Interviewer: The target is a B12-binding domain-containing protein from Amycolatopsis, possibly just one domain of it: MLVVEFGKPDPAAVALGRALRDDGMEVVHAGPLDTIEQILRTAEQEDPDAVAVLGERPPPDLEQALDPVRVVPVDAGTTPEKAAERLRGGRSHTAGAPSDRVR

The starting binder is an antibody Fv: VH: EVQLVQSGAEVKKPGASVKVSCKASGYTSTYRRMHWVRQAPGQGLEWIGGIVPIIGITKYRQKFQGRVTMTADTSTSTVYMELSSLRSEDTAVYYCARELIDEDSGYTFSGFGVWGQGTLVTVSS VL: DVQVTQSPSSLSASVGDRVTITCRSSQSRSAENLRRTLSWYLHKPGKAPQLLIYEASNRASGVPDRFSGSGSGTDFTLTISSLQPEDFATYYCMQLRFNSATFGQGTKVEIK

This is the structural model for those sequences.
Amino acid sequence: MLVVEFGKPDPAAVALGRALRDDGMEVVHAGPLDTIEQILRTAEQEDPDAVAVLGERPPPDLEQALDPVRVVPVDAGTTPEKAAERLRGGRSHTAGAPSDRVR
Amino acid sequence: EVQLVQSGAEVKKPGASVKVSCKASGYTSTYRRMHWVRQAPGQGLEWIGGIVPIIGITKYRQKFQGRVTMTADTSTSTVYMELSSLRSEDTAVYYCARELIDEDSGYTFSGFGVWGQGTLVTVSS
Amino acid sequence: DVQVTQSPSSLSASVGDRVTITCRSSQSRSAENLRRTLSWYLHKPGKAPQLLIYEASNRASGVPDRFSGSGSGTDFTLTISSLQPEDFATYYCMQLRFNSATFGQGTKVEIK
């Protein structure tokens, strides 16, 4: 798991990292990062299953750029436990993408 | 829609280098990795490595580390794979490949839905 | 450290037979991640590989419905419900990661 503080520090990142480690995951903290390129370079090194993004809302094309790695935005209203649940089950694609759209 | 067109067949001597090109026509996202895959005679498909064109990040299978270099020219939508210190075991068909992206939805179909036609590289004395 | 193992390495079958090919991943990722990143390919000599199944169970566009994929945990299956003459080929599974891809060894389906 990769935990990114995007654009600004987010004190929830430490609590999230603890919750994910308590759930048995290997967690790498990366932040603050300011660009998609910085996130991509970090993911290249760490080869994560998923990326939690805290701080500022990530650019819309980050999810596409990180596929097949899941991207989970974590806002201030999300508890670490709820975010951990999303990271266990989330997809890298937007919900509702048709499964028969391959050309 | 998206097509990948590779450079033509090459014949090389042991110890030489080969550079294969792969040009994307139609829409292509430069944030996505372009992959290189080969098949030697009587062998399975083998992943060589890949490049994210816009940022130049590369990853190579350990076996090719130090012999392979991948580059990109985003202005021409072209990626290149160069393999040096060629051996007879490098005789293979080389493919570029990537995921298919639905431009309307942005949905990425995980898996290699787009392939180049293949480039035969023959290494013989 | 990822290994992908296919079984069998080859099989002989007749037109109309049901064919089953299995793929096992050694990757220690979540079951959902393994399923999302598993795909199947058909490959014939002289042609580029063709994507058959993506995300373990979804048919690619234009792929006949006799092809189906399934799987749970680390084990995945490609099934051809009624083999056709054009289906004699070599089949591969592949695990995709952010920075790499790993193909299985392949399964050659030959005419009996």

Where does it sit?

Designer: It lies across two target helices, one bearing L40 and E44, the other Q64 and A65. It also reaches the loops at D47 and D67 and the C-terminal tail, which ends at R103. Binder residues carry H: or L: for the heavy or light chain, target residues have no prefix, and numbering is sequential along each chain. All structures and binding outcomes here are computed, not measured.

Interviewer: Consider H:F109D. Does it raise, lower or preserve binding?

Designer: It is predicted to preserve it. The phenylalanine in CDR-H3 rests against R101 and V102, while aspartate finds no lasting partner, so this contact with the tail seems dispensable. The start remains the working design, our best so far.

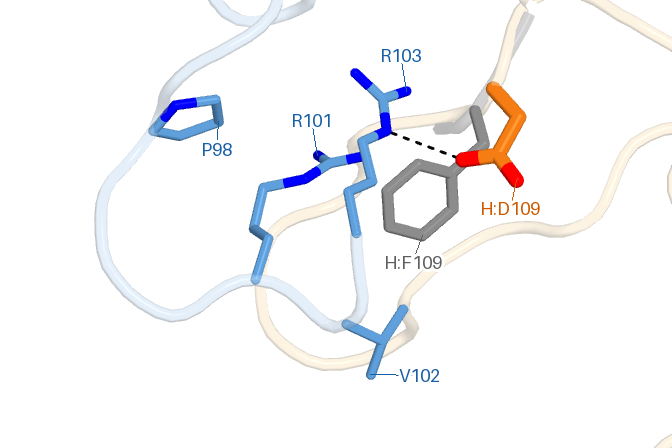
H:F109D, with the old side chain in gray, the new one in orange, and target residues P98, R101, V102 and R103 in blue. Each close-up shows one of several predicted models, with close polar atoms joined by dashes; the discussion ignores those that don't recur across predictions.

Interviewer: Assuming the L:Y54F variant were built, would it beat the working design?

Designer: Probably not; they come out even in the predictions, so the tyrosine stays. This framework ring touches V102 with its hydroxyl and P98 without it. Either ring appears to suit the tail.

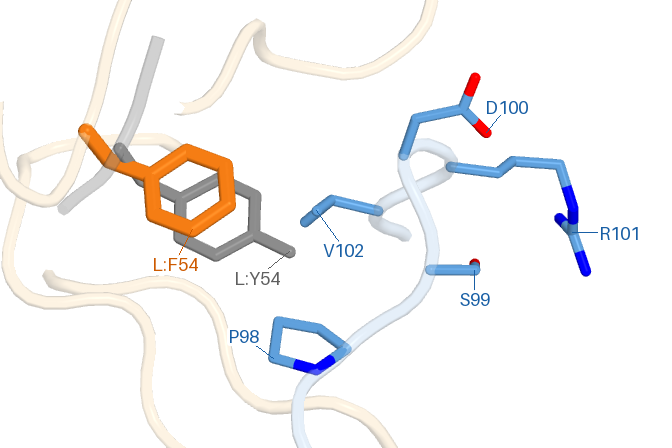
L:Y54F with target residues P98 through V102.

Interviewer: Describe how the H:I55F variant binds compared with the working design.

Designer: It is predicted to bind more tightly, and it becomes the working design. In CDR-H2, isoleucine lies against E37 and L40, with a backbone hydrogen bond to R41. Phenylalanine gives up that bond but also reaches I36, plausibly covering more of the helix's hydrophobic face. The pose shifts too, and the salt bridge from H:R33 to E44 is lost, so the ring's own contacts may not be the whole explanation.

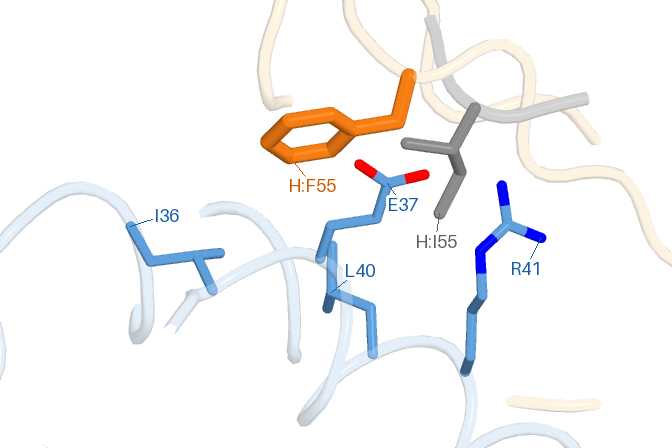
H:I55F with target residues I36, E37, L40 and R41.

Interviewer: Good or bad for binding: H:T58R?

Designer: Bad, by prediction, and the swap is dropped. Both side chains at this CDR-H2 position only graze E44. Elsewhere H:R32 leaves Q64 and L:Y54 meets P98, but the contacts don't clearly explain the decline.

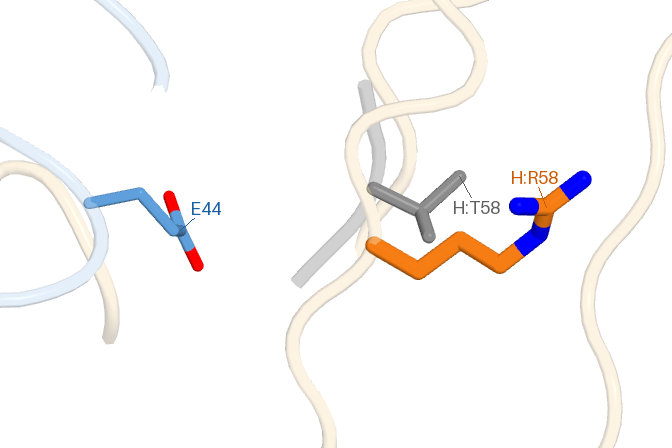
H:T58R with target residue E44.

Interviewer: Take H:Y107S. Does binding rise, fall or hold?

Designer: It is expected to hold. The CDR-H3 tyrosine leans on H93 in the tail; serine makes no consistent contact, and the pose moves. That ring contact seems to matter little, and the working design is unchanged.

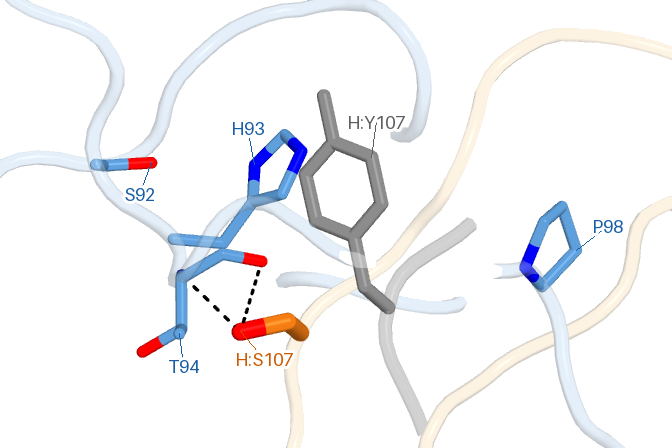
H:Y107S with target residues S92, H93, T94 and P98.

Interviewer: If the H:Y31K variant were built, would it outdo the working design?

Designer: Probably not; it is predicted to fall far short, so tyrosine stays. This CDR-H1 ring spans both helices, touching I36 on one and D61 and A65 on the other. With lysine, the binder has no reliable placement on the target. A flexible, charged chain presumably cannot replace the broad ring, even with acidic D61 nearby.

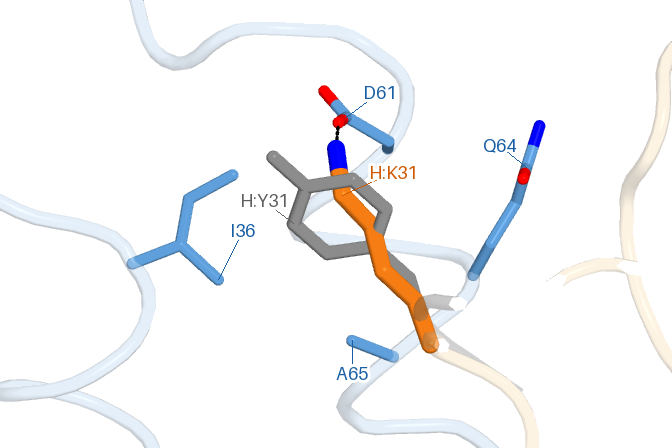
H:Y31K with target residues I36, D61, Q64 and A65.

Interviewer: How does the H:R98E variant compare?

Designer: It is modelled as binding more weakly and is set aside. The arginine at the base of CDR-H3 has no stable target contact, and glutamate merely brushes R103. Among several rearrangements, H:Y31 gains a hydrogen bond to D61 while H:F55 loses I36. Reversing the charge may disturb how the loops are supported, which would make the effect indirect.

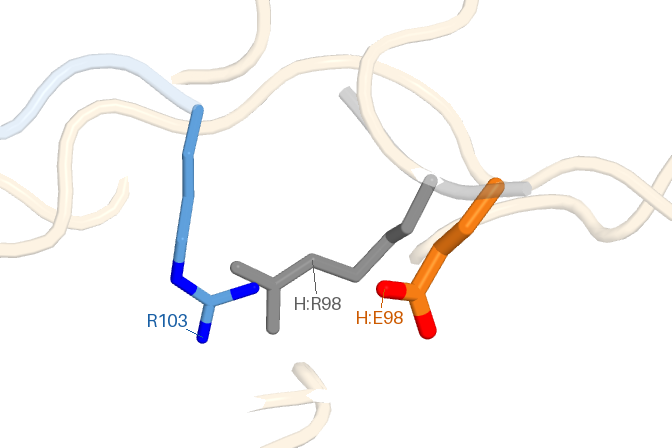
H:R98E with target residue R103.

Interviewer: Is H:R32L good or bad for binding?

Designer: Good, the predictions say, and it joins H:I55F in the working design. The CDR-H1 arginine rests on Q64, which leucine hardly reaches. The new contacts arise elsewhere: H:R33 hydrogen-bonds to the A65 backbone, and R103 meets H:L100 and forms a salt bridge with H:E1. Light-chain contacts with D47 and D49 thin out. Removing a long, positive side chain may let its neighbors settle better.

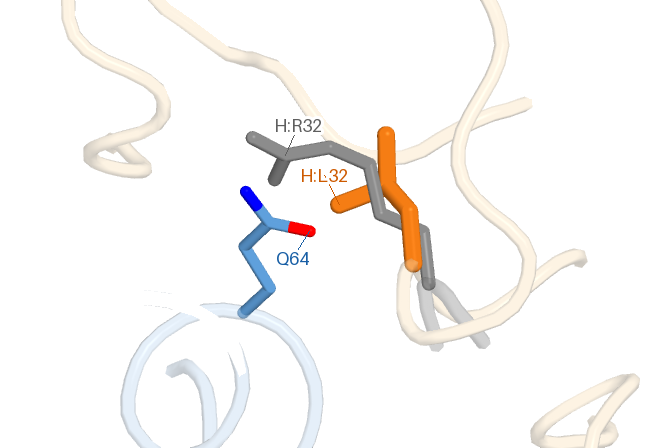
H:R32L with target residue Q64.

Interviewer: Consider L:L96D. Does it strengthen, weaken or preserve binding?

Designer: It weakens predicted binding drastically and is rejected. The CDR-L3 leucine sits against P68, and with aspartate no dependable arrangement of the complex emerges. Proline's nonpolar ring offers a carboxylate nothing in return for shedding water, and neighboring D67 may repel it.

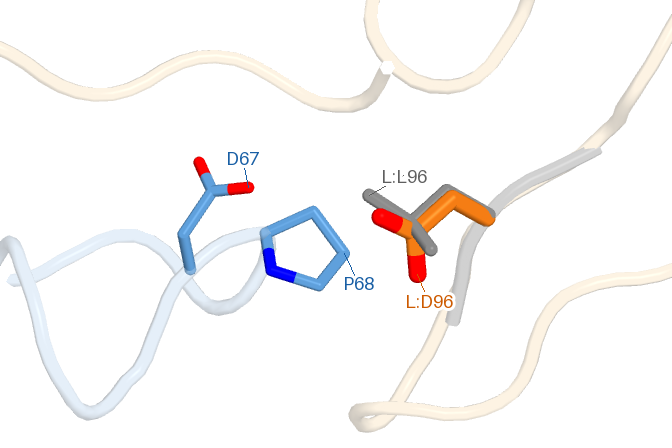
H:D104 aside, the L:L96D variant is laid onto the earlier design's pose, with target residues D67 and P68.

Interviewer: Would the H:D104G variant beat the working design?

Designer: Probably not; they are computed to be level, and aspartate stays. From CDR-H3 it forms a hydrogen bond to S99 and a salt bridge with R101, whereas glycine only skims R101. Polar bonds to a presumably mobile tail may earn little, since water competes for them.

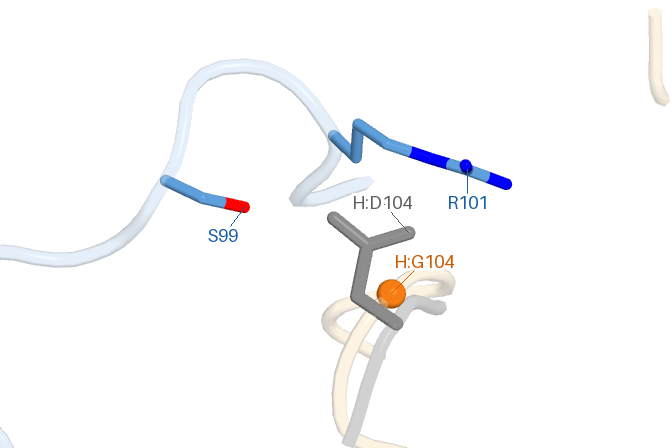
H:D104G with target residues S99 and R101.

Interviewer: Describe how the H:E99A variant binds.

Designer: More tightly than the working design, by prediction, so the swap is carried forward. The CDR-H3 glutamate presses against D67, putting two negative charges together. Alanine scarcely touches D67, which now accepts a hydrogen bond from H:S110. Relief of repulsion is the likely reason. The gain comes despite H:R33 losing its bonds to the target backbone and H:E1 its salt bridge.

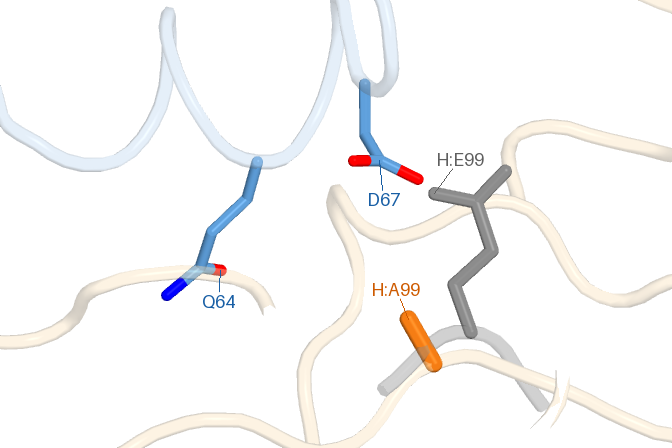
H:E99A with target residues Q64 and D67.

Interviewer: Good or bad on this updated background: H:Y107S?

Designer: Neither, in the predictions, so tyrosine is retained. Serine exchanges the ring's contact with H93 for a hydrogen bond to E63, while H:G106 and H:T108 engage Q64. The loop seems able to accommodate either residue.

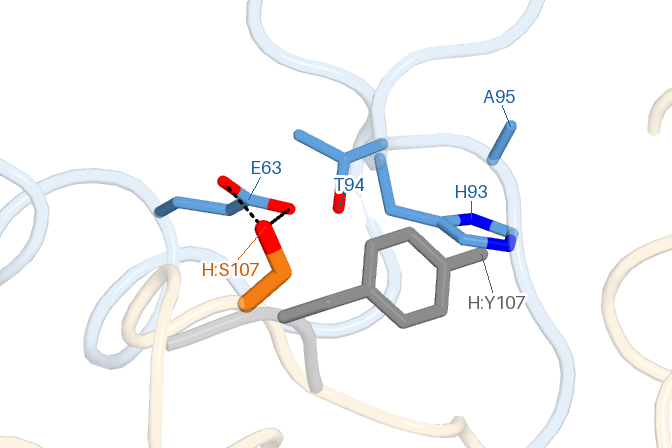
H:Y107S with target residues E63, H93, T94 and A95.

Interviewer: Consider H:I57E. Does it raise, lower or preserve binding?

Designer: It preserves modelled binding, and the working design stands. The CDR-H2 isoleucine touches L40 and R41; glutamate keeps L40 but comes close to negatively charged E44. New contacts from H:Y107 to E63 and from H:T108 to Q64 and D67 may offset that repulsion.

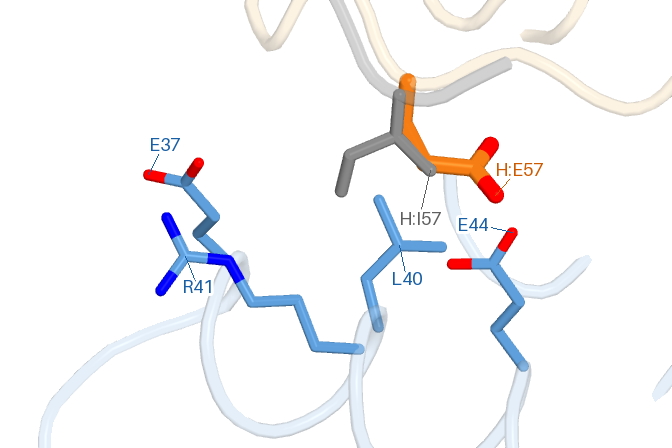
H:I57E with target residues E37, L40, R41 and E44.

Interviewer: Assuming the L:F98L variant were built, would it come out ahead?

Designer: Most likely, yes; predicted binding improves, and it becomes the working design. Both residues at this CDR-L3 position nestle among L40, A43, E44, L66 and V69. With leucine, H:R33 regains its salt bridge to E44, H:K59 also meets E44, and H:V52 reaches L40. The smaller side chain may fill the same hollow while letting the heavy chain draw closer.

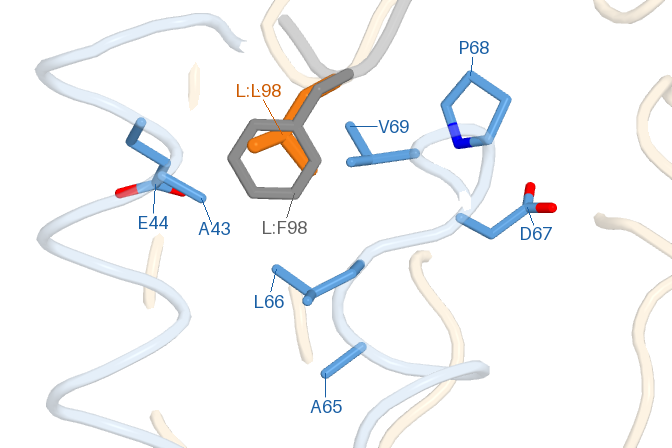
L:F98L with target residues A43, E44 and A65 through V69.

Interviewer: How does the H:I101P variant bind by comparison?

Designer: About as well, the predictions suggest, and it is not adopted. The CDR-H3 isoleucine contacts Q64 and shares a backbone hydrogen bond with R103. Proline, which has no amide hydrogen, lacks that bond and only brushes Q64. Another link to the tail appears expendable.

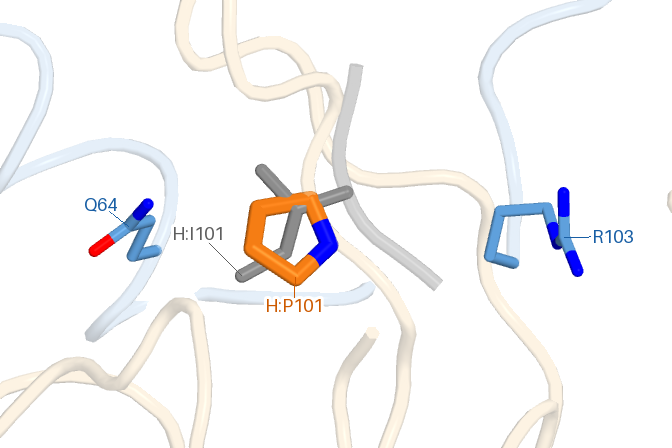
H:I101P with target residues Q64 and R103.

Interviewer: Good or bad for binding: H:L32V?

Designer: Neither, as computed, so leucine stays. In this working design leucine rests on Q64, while the shorter valine just grazes it. The tie suggests that the earlier gain here owes more to removing arginine than to leucine's exact shape.

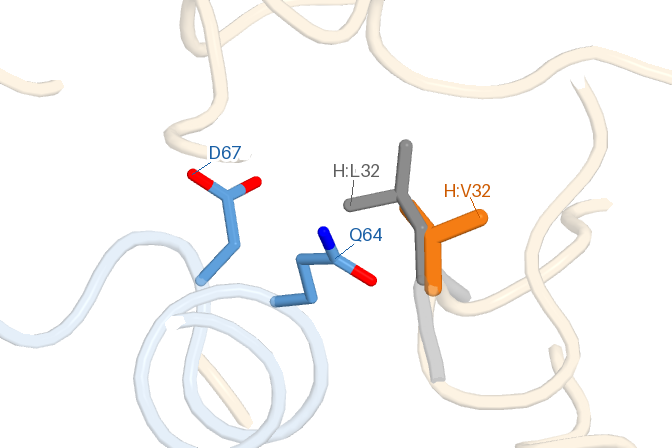
H:L32V with target residues Q64 and D67.

Interviewer: Which design is best overall?

Designer: The one with H:R32L+H:I55F+H:E99A+L:F98L. It is predicted to bind far better than the start, and its interface is modelled with confidence. Its sequence is: VH: EVQLVQSGAEVKKPGASVKVSCKASGYTSTYLRMHWVRQAPGQGLEWIGGIVPIFGITKYRQKFQGRVTMTADTSTSTVYMELSSLRSEDTAVYYCARALIDEDSGYTFSGFGVWGQGTLVTVSS VL: DVQVTQSPSSLSASVGDRVTITCRSSQSRSAENLRRTLSWYLHKPGKAPQLLIYEASNRASGVPDRFSGSGSGTDFTLTISSLQPEDFATYYCMQLRLNSATFGQGTKVEIK

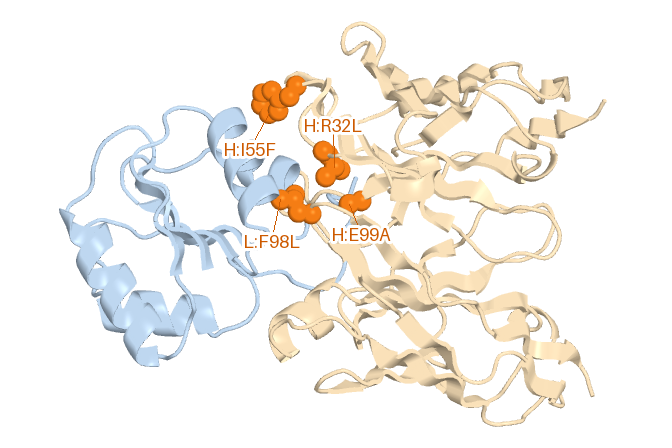
The whole final complex, with the target in pale blue, the binder in pale orange and the side chains that differ from the start as orange spheres.

Interviewer: So what does this target want from a binder?

Designer: The predictions favor well-fitted hydrophobic contact with the two helices and the P68 loop. That means tyrosine at H:31 spanning the helices, an aromatic ring at H:55 over I36 and L40, a nonpolar side chain at L:96 against P68, and leucine rather than phenylalanine at L:98. They also favor a modest aliphatic residue at H:32 and a small, neutral one at H:99, beside D67. Around this core, H:R33, L:R29 and L:R97 pair with the acids E44, D47 and D49, though no variant tests those arginines directly.

Contacts with the tail look negotiable, since H:101, H:104, H:107, H:109 and L:54 each tolerate a swap. Above all, the predictions argue against putting a charge in place of H:Y31 or L:L96. They also disfavor an acid crowding D67, although one near E44 is tolerated at H:57. And they favor keeping H:T58 and H:R98, where swaps cost predicted binding despite little or no direct contact with the target.